Fitting a minibinder to a bacterial HEPN domain

How can a small protein cover a surface that mixes oily side chains with charged ones? Burying nonpolar groups is generally favorable, but polar groups stripped of water need new partners. That is the problem at this mostly helical site on a bacterial Apea-like HEPN domain-containing protein.

Target sequence: MKGTPSGPQIDPADWATLFTNFQTLVIATEGVLDYFLHPQSISNRPVMLNTLLQSLLWFHEGCKEPDDLRAVVDFAASLDALGKGRKVGGILTMLEARLGIVRTDPINGNLDAPTFKSVVQDIYEDGRSRAIHGTNNKIGHDWERTRALSETIARMALIACMDWSVANPTSNEPDDFKK

Starting minibinder, 77 residues: MKEILEKYKEEAEKIISAASESLSEEDRKKFKEAVAEIAELIKNADEETFEEKEEKVLELLRAFIEFMVDYFRFKRR

Computed backbone of the complex, before any changes:
């Protein structure tokens, strides 16, 4: 965790609702871990729990990655898991549904800030391009800032999807994160 | 299994200690309770399955601890 208060600002009032119930986050985490440890147990939700598991593991890879560009790739993979591999469009639809954002809005109260759409495009397209080509197409780009944004968005998306999963305990369809 | 549970608790304490300035006493208690609940889940796991998945379980446990600590840090900002 970088711990800088002057990093990317994603401060809309709608963020506050993500942290209203720590116990919900614990319940979701226990469900994912229980599924991972007890694959032979009776589970009605293997697709949902595996999706949350994969997203969490990619998020963790991003957090421990020392190279900023590589970390962005990991956070993009975490988001893509929640969007069910439907790229920028799937991720944005999920973010709108789960976080209540509008993709064309600035990411914070600064009207000069990038939009959620442009940030997700940077995260996904640049991560995918780097993985495919092995090159940095945007030399001189502030990858430290992009990493901080991707981590924040991925963390919030994962929290919101875990929250949704607990509130909808019969769902085994991760595409529901977009509704 | 017992050795891995002790390693998990040790890692949790390291992360809590590193975040101590960011956590209130109440938040530290809630976090420790969550760590204990997750440890109980692992204790009840099938031993053969756990040994087969040991490395990935440790990675997952570390991810859960870090994610939970980040939750409390984010709440304070």
């Amino acid at each position: 965790m970088k711990g800088t208060p002057s990093g990317p600002q994603i401060d809309p009032a709608d963020w506050a609702t993500l942290f209203t119930n720590f116990q919900t986050l614990v319940i979701a985490t226990e469900g994912v871990l229980d599924y991972f440890l007890h694959p032979q147990s009776i589970s009605n939700r293997p697709v949902m729990l595996n999706t949350l598991l994969q997203s969490l593991l990619w998020f963790h890879e991003g957090c421990k990655e020392p190279d900023d560009l590589r970390a962005v790739v990991d956070f993009a993979a975490s988001l893509d898991a929640l969007g069910k591999g439907r790229k920028v469009g799937g991720i944005l639809t999920m973010l709108e549904a789960r976080l209540g954002i509008v993709r064309t809005d600035p990411i914070n109260g600064n009207l000069d800030a990038p939009t959620f759409k442009s940030v997700v495009q940077d995260i996904y397209e640049d991560g995918r391009s780097r993985a495919i080509h092995g090159t940095n197409n945007k030399i001189g780009h502030d990858w430290e800032r992009t990493r901080a944004l991707s981590e924040t968005i991925a963390r919030m998306a994962l929290i919101a999807c875990m929250d949704w999963s607990v509130a909808n305990p019969t769902s085994n369809e991760p595409d529901d994160f977009k509704k | 299994m017992k050795e891995i549970l002790e390693k998990y608790k040790e890692e949790a304490e390291k992360i809590i200690s590193a975040a101590s300035e960011s956590l209130s006493e109440e938040d530290r208690k809630k976090f420790k309770e969550a760590v204990a609940e997750i440890a109980e889940l692992i204790k009840n796991a099938d031993e053969e399955t756990f040994e087969e998945k040991e490395e990935k379980v440790l990675e997952l446990l570390r991810a859960f601890i870090e994610f939970m600590v980040d939750y409390f840090r984010f709440k304070r900002r």

All structures here are computed, and the effect of each swap is inferred from a modelled interface rather than measured. Swaps are always in the binder, and each trial builds on and is compared with the running best.

Trial 1. What follows from changing loop aspartate 46 to tyrosine and, in helix 3, lysine 53 to threonine and tyrosine 71 to leucine?

Prediction: The set is disfavored by the calculation. Neither design docks reliably, so contacts cannot explain why. The starting design stays.

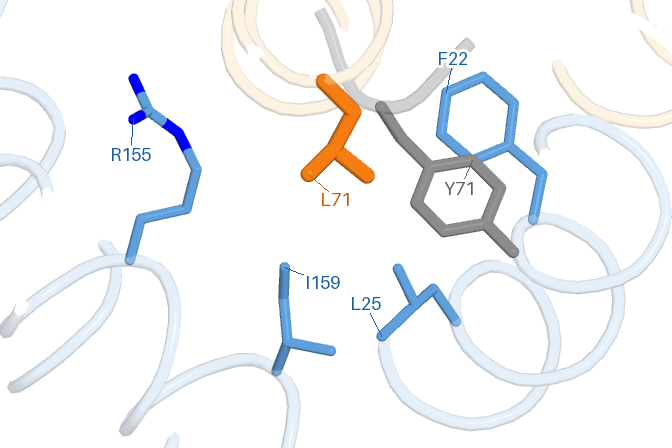
Tyrosine 71 to leucine, with the old binder laid onto the new pose, shows the old side chain in gray, the new in orange, and target Phe22, Leu25, Arg155 and Ile159 in blue. The close-ups each come from a single predicted structure, whose polar contacts are dashed; the text goes by what most predictions agree on, which may be fewer bonds.

Trial 2. What does valine 57 to threonine do in helix 3?

Prediction: The modelled interface improves, and the swap is kept. The binder now takes a definite position, with Thr57 grazing target Phe36 and Leu37. Threonine trades a methyl for a hydroxyl, but such light contact hardly explains the gain.

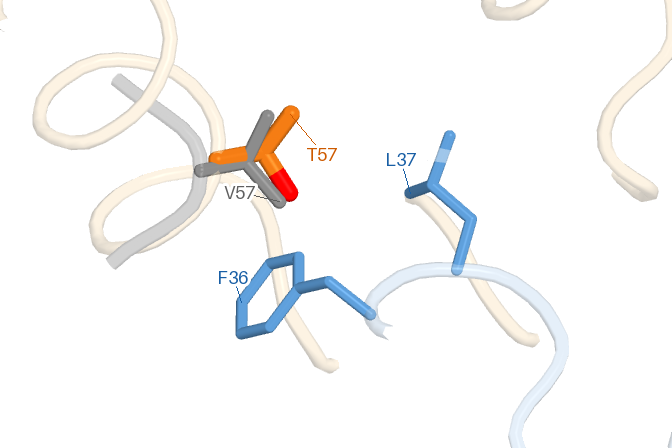
Valine 57 to threonine is shown with target Phe36 and Leu37.

Trial 3. How does tyrosine 71 to glutamine fare?

Prediction: It is predicted to be harmful and is dropped. Binder Tyr71 rests against target Phe19, Phe22 and Leu25, whereas the variant cannot be placed reliably. A smaller, polar amide probably cannot replace the ring on this oily patch.

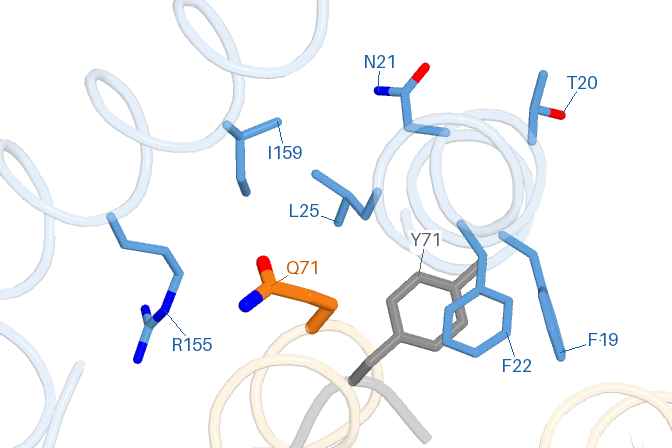
Tyrosine 71 to glutamine is shown with target Phe19, Thr20, Asn21, Phe22 and Leu25.

Trial 4. What about phenylalanine 74 to methionine, late in helix 3?

Prediction: The swap is predicted to be harmless, and the running best stands. Both side chains contact target Phe19, Arg155 and Met156, suggesting that a flexible nonpolar chain can substitute for this ring.

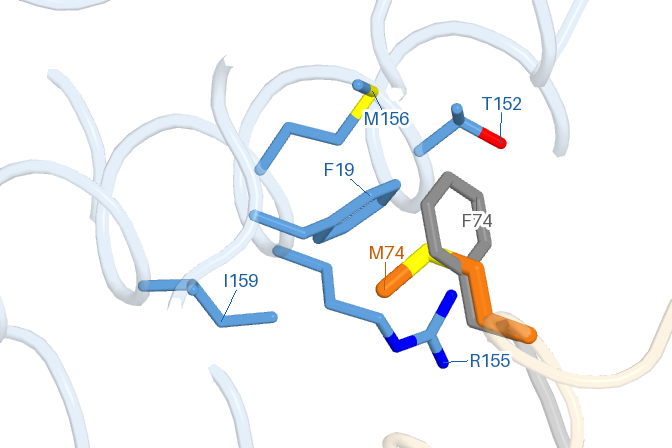
Phenylalanine 74 to methionine is shown with target Phe19, Arg155 and Met156.

Trial 5. What comes of combining glutamate 37 to aspartate in helix 2, loop alanine 45 to serine, lysine 53 to arginine and tyrosine 71 to histidine?

Prediction: The modelled interface deteriorates sharply, and the set is dropped. In the running best, Glu37 lies near the like charge of target Glu30, Ala45 meets target Leu37, and Lys53 hydrogen-bonds to the backbone of target Phe36. The variant has no dependable placement. Losing binder Tyr71 may contribute, as in trial 3, but the swaps cannot be separated.

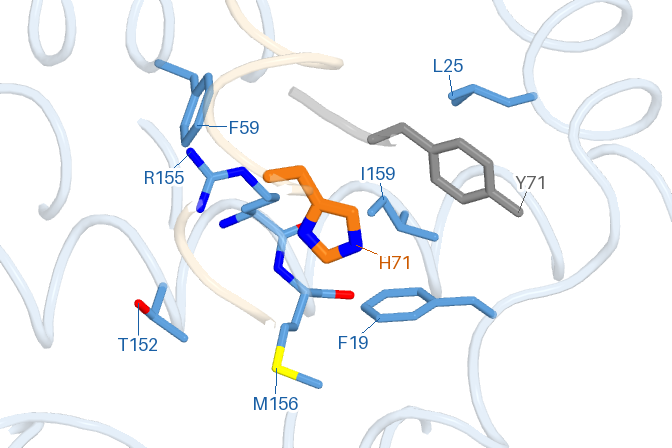
Tyrosine 71 to histidine, with the variant laid onto the earlier pose, is shown with target Phe19, Leu25 and Arg155.

Trial 6. What does glutamate 66 to glutamine do in helix 3?

Prediction: The modelled interface is essentially unchanged, so the running best stays. The glutamate hydrogen-bonds to target His60, while the neutral glutamine finds no lasting partner. That bond apparently adds little.

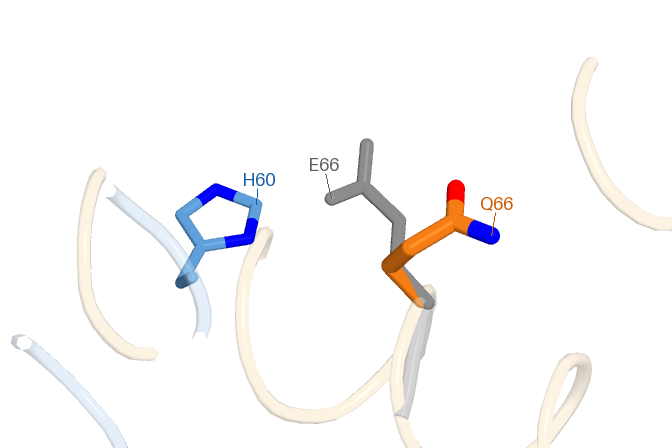
Glutamate 66 to glutamine is shown with target His60.

Trial 7. How does methionine 68 to tyrosine fare in helix 3?

Prediction: It is predicted to stabilize the complex and is kept. Methionine touches target Phe22 and Leu25. Tyrosine lies against target Phe22, Val26 and Thr29 and hydrogen-bonds to the threonine, while binder Ile38 gains contact with target Glu30. A ring tipped with a hydroxyl seems to suit this partly polar patch.

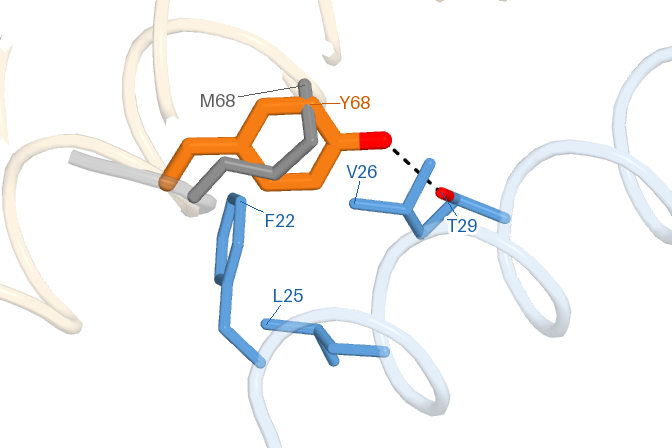
Methionine 68 to tyrosine is shown with target Phe22, Leu25, Val26 and Thr29.

Trial 8. What follows from a charge reversal in helix 3, glutamate 59 to lysine?

Prediction: The calculation disfavors it, and it is dropped. Although near the negative target Glu61, the glutamate hydrogen-bonds to target His60 and forms a salt bridge with target Lys64. Lysine bridges only to Glu61, and binder Ile38 leaves target Glu30. The losses probably outweigh the new pairing.

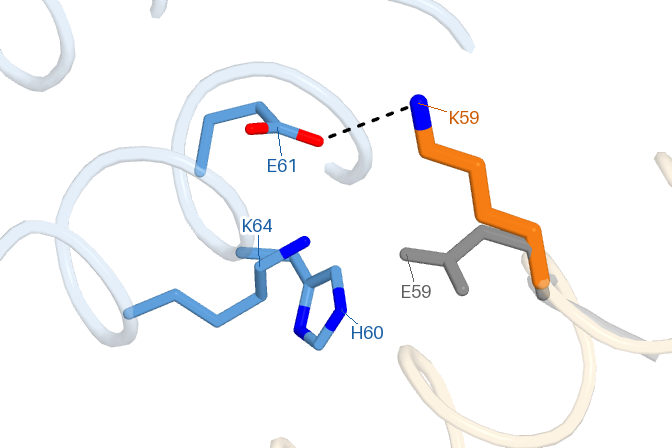
Glutamate 59 to lysine is shown with target His60, Glu61 and Lys64.

Trial 9. What if glutamate 59 to lysine comes with glutamate 37 to arginine and, in helix 3, threonine 49 to isoleucine?

Prediction: The modelled interface improves greatly, and all three are kept. Binder Arg37 replaces a likely repulsion with a salt bridge to target Glu30 and also meets target Val26, which binder Tyr68 releases. Binder Ile49 touches target Leu37, as threonine does, and binder Lys59 rests on target His60 while pairing with Glu61. Since the lysine alone is disfavored, the arginine is a plausible source of the gain, though no variant isolates it.

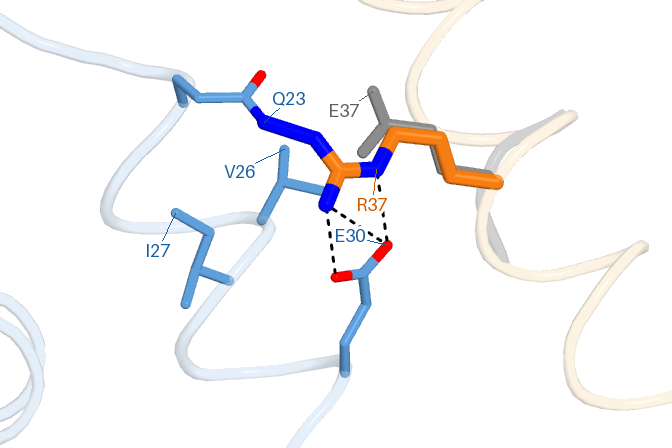
Glutamate 37 to arginine is shown with target Gln23, Val26, Ile27 and Glu30.

Trial 10. What comes of isoleucine 15 to alanine in helix 1, lysine 29 to arginine and asparagine 44 to serine in helix 2, and phenylalanine 74 to methionine?

Prediction: The set is predicted to be helpful and is carried forward. Binder positions 15 and 29 remain without lasting target contact, while Ser44 newly brushes target His38. Binder Met74 keeps target Phe19 and trades Trp15 and Arg155 for Met156. Binder Ile49 moves from target Leu37 to Pro39, leaving Leu37 to binder Ala45. However, binder Phe64 loses target Leu56, and binder Lys59 nears the like charge of target Lys64. These mixed shifts reveal no clear cause.

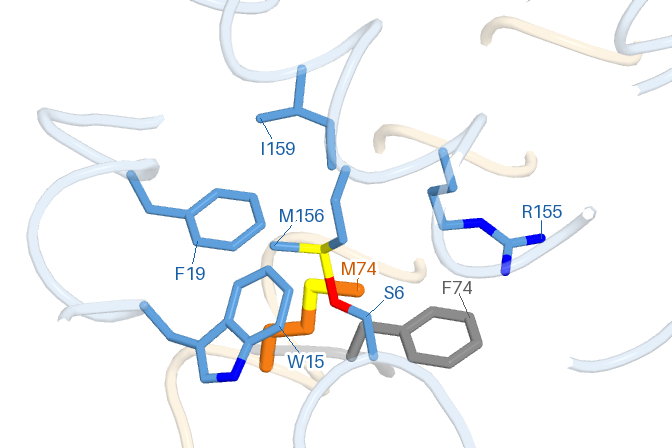
Phenylalanine 74 to methionine is shown with target Trp15, Phe19, Arg155 and Met156.

Trial 11. How do alanine 45 to tryptophan and, in helix 3, isoleucine 49 to valine, aspartate 70 to tyrosine and arginine 76 to phenylalanine fare?

Prediction: They are predicted to destabilize the complex severely and are dropped. In the running best, Ala45 touches target Leu37, Ile49 touches target Pro39, Asp70 forms a salt bridge with target Arg155, and Arg76 has no regular partner. The variant no longer docks reliably. Losing the charge pair or crowding the loop could be responsible.

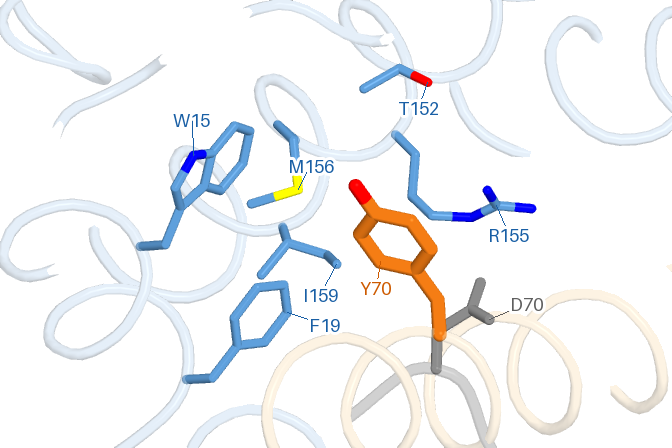
Aspartate 70 to tyrosine is shown with target Phe19, Thr152 and Arg155.

Trial 12. What does lysine 75 to methionine do in helix 3?

Prediction: The calculation is indifferent, so lysine stays. Methionine reaches target Ala16, whereas lysine makes no lasting contact, but this small nonpolar addition seems to matter little.

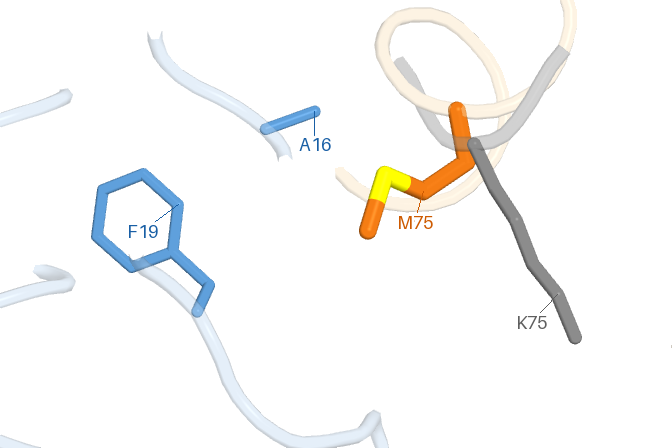
Lysine 75 to methionine is shown with target Ala16 and Phe19.

Trial 13. What about leucine 41 to proline in helix 2, phenylalanine 64 to tryptophan in helix 3, and terminal arginine 77 to leucine?

Prediction: The calculation strongly disfavors the set, which is dropped. Proline retains the contacts with target Glu30, Leu33 and Asp34 and adds a backbone hydrogen bond to target His38. Tryptophan gains a hydrogen bond to target Thr29 but loses Leu33, and the binder's terminus stops grazing target Lys2. Elsewhere, contacts form with target Leu37 and Leu56 and break with His60 and Asn21. These exchanges do not explain so large a decline, though proline may strain the helix.

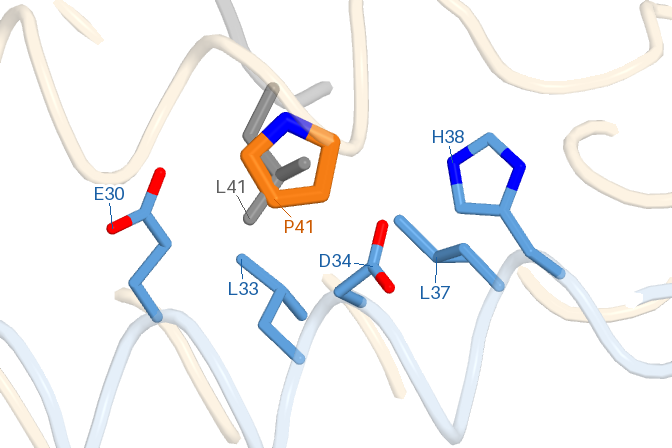
Leucine 41 to proline is shown with target Glu30, Leu33, Asp34 and His38.

Trial 14. What follows from arginine 62 to aspartate, alanine 63 to valine, glutamate 66 to lysine and phenylalanine 72 to leucine, all in helix 3?

Prediction: The set is favored by the calculation and kept. Where alanine only skims target His60, valine presses against both His60 and Phe59, and binder Lys59 gains target Leu57. Binder positions 62 and 72 keep target His60 and Phe22, respectively, while position 66 loses faint contact with target Phe59 and Cys63. Fuller packing by valine may help, but its share is not isolated.

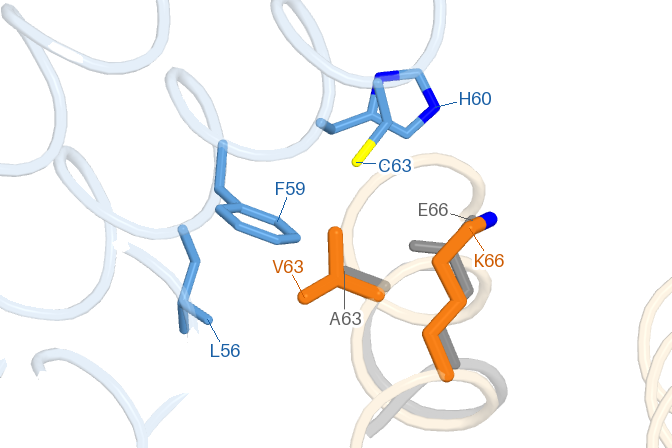
Alanine 63 to valine and glutamate 66 to lysine are shown with target Leu56, Phe59, His60 and Cys63.

Trial 15. How does methionine 74 to tryptophan fare?

Prediction: It is predicted to be harmless but no help, so methionine stays. In the running best, Met74 now only brushes target Pro12, Trp15, Ala16 and Phe19, while tryptophan settles against target Trp15, Phe19 and Met156. As in trial 4, the position appears tolerant of different nonpolar side chains.

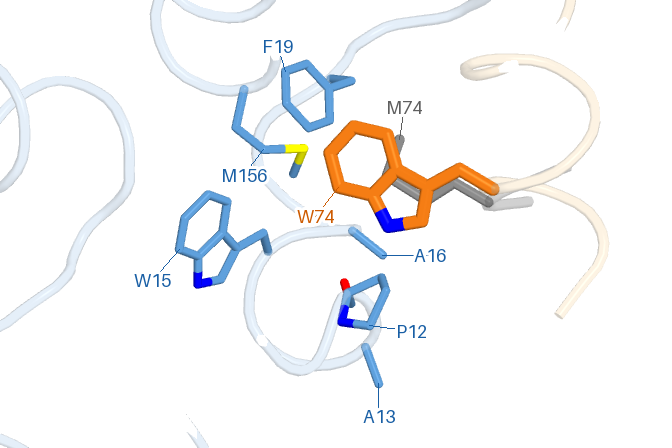
Methionine 74 to tryptophan is shown with target Trp15, Phe19 and Met156.

The overall best design carries the swaps from trials 2, 7, 9, 10 and 14. Its interface is modelled with confidence, and the calculation favors it far above the start.

Final sequence: MKEILEKYKEEAEKAISAASESLSEEDRRKFKEAVARIAELIKSADEEIFEEKEEKTLKLLDVFIKFYVDYLRMKRR

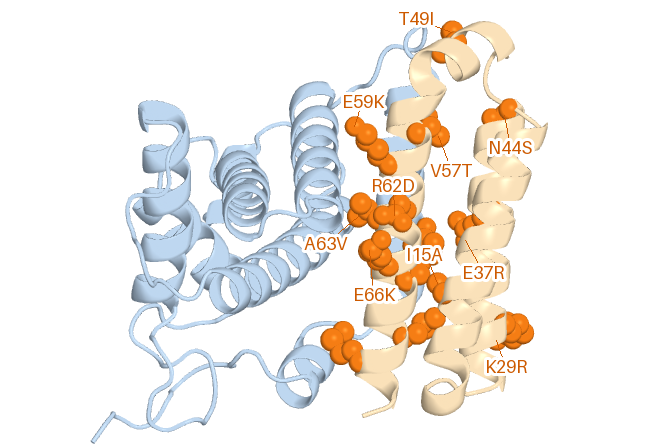
The final complex shows the target in pale blue, the binder in pale orange, and side chains that differ from the start as orange spheres.

For this target, the predictions favor a nonpolar face built from binder helices 2 and 3. Binder Leu60 covers target Phe36, Leu53, Leu56 and Leu57, binder Phe67 sits among residues including target Leu25, Phe59 and Ile159, and binder Ile38, Leu41 and Phe64 gather around target Leu33. Tyrosines are favored at binder positions 68 and 71, where they combine packing with hydrogen bonds, respectively to target Thr29 and to the target backbone from Phe19 to Phe22.

Around this core, the favored design sets Arg37 opposite target Glu30, Asp70 opposite target Arg155, and Lys53 against the backbone of target Phe36. It has a compact valine at position 63, while position 74 accepts several large nonpolar side chains. The predictions argue against replacing binder Tyr71 or reversing the charge at position 59 on its own. Less certainly, because these swaps come in groups, they disfavor proline in helix 2, tryptophan at binder position 45 or 64, and losing the acid at position 70.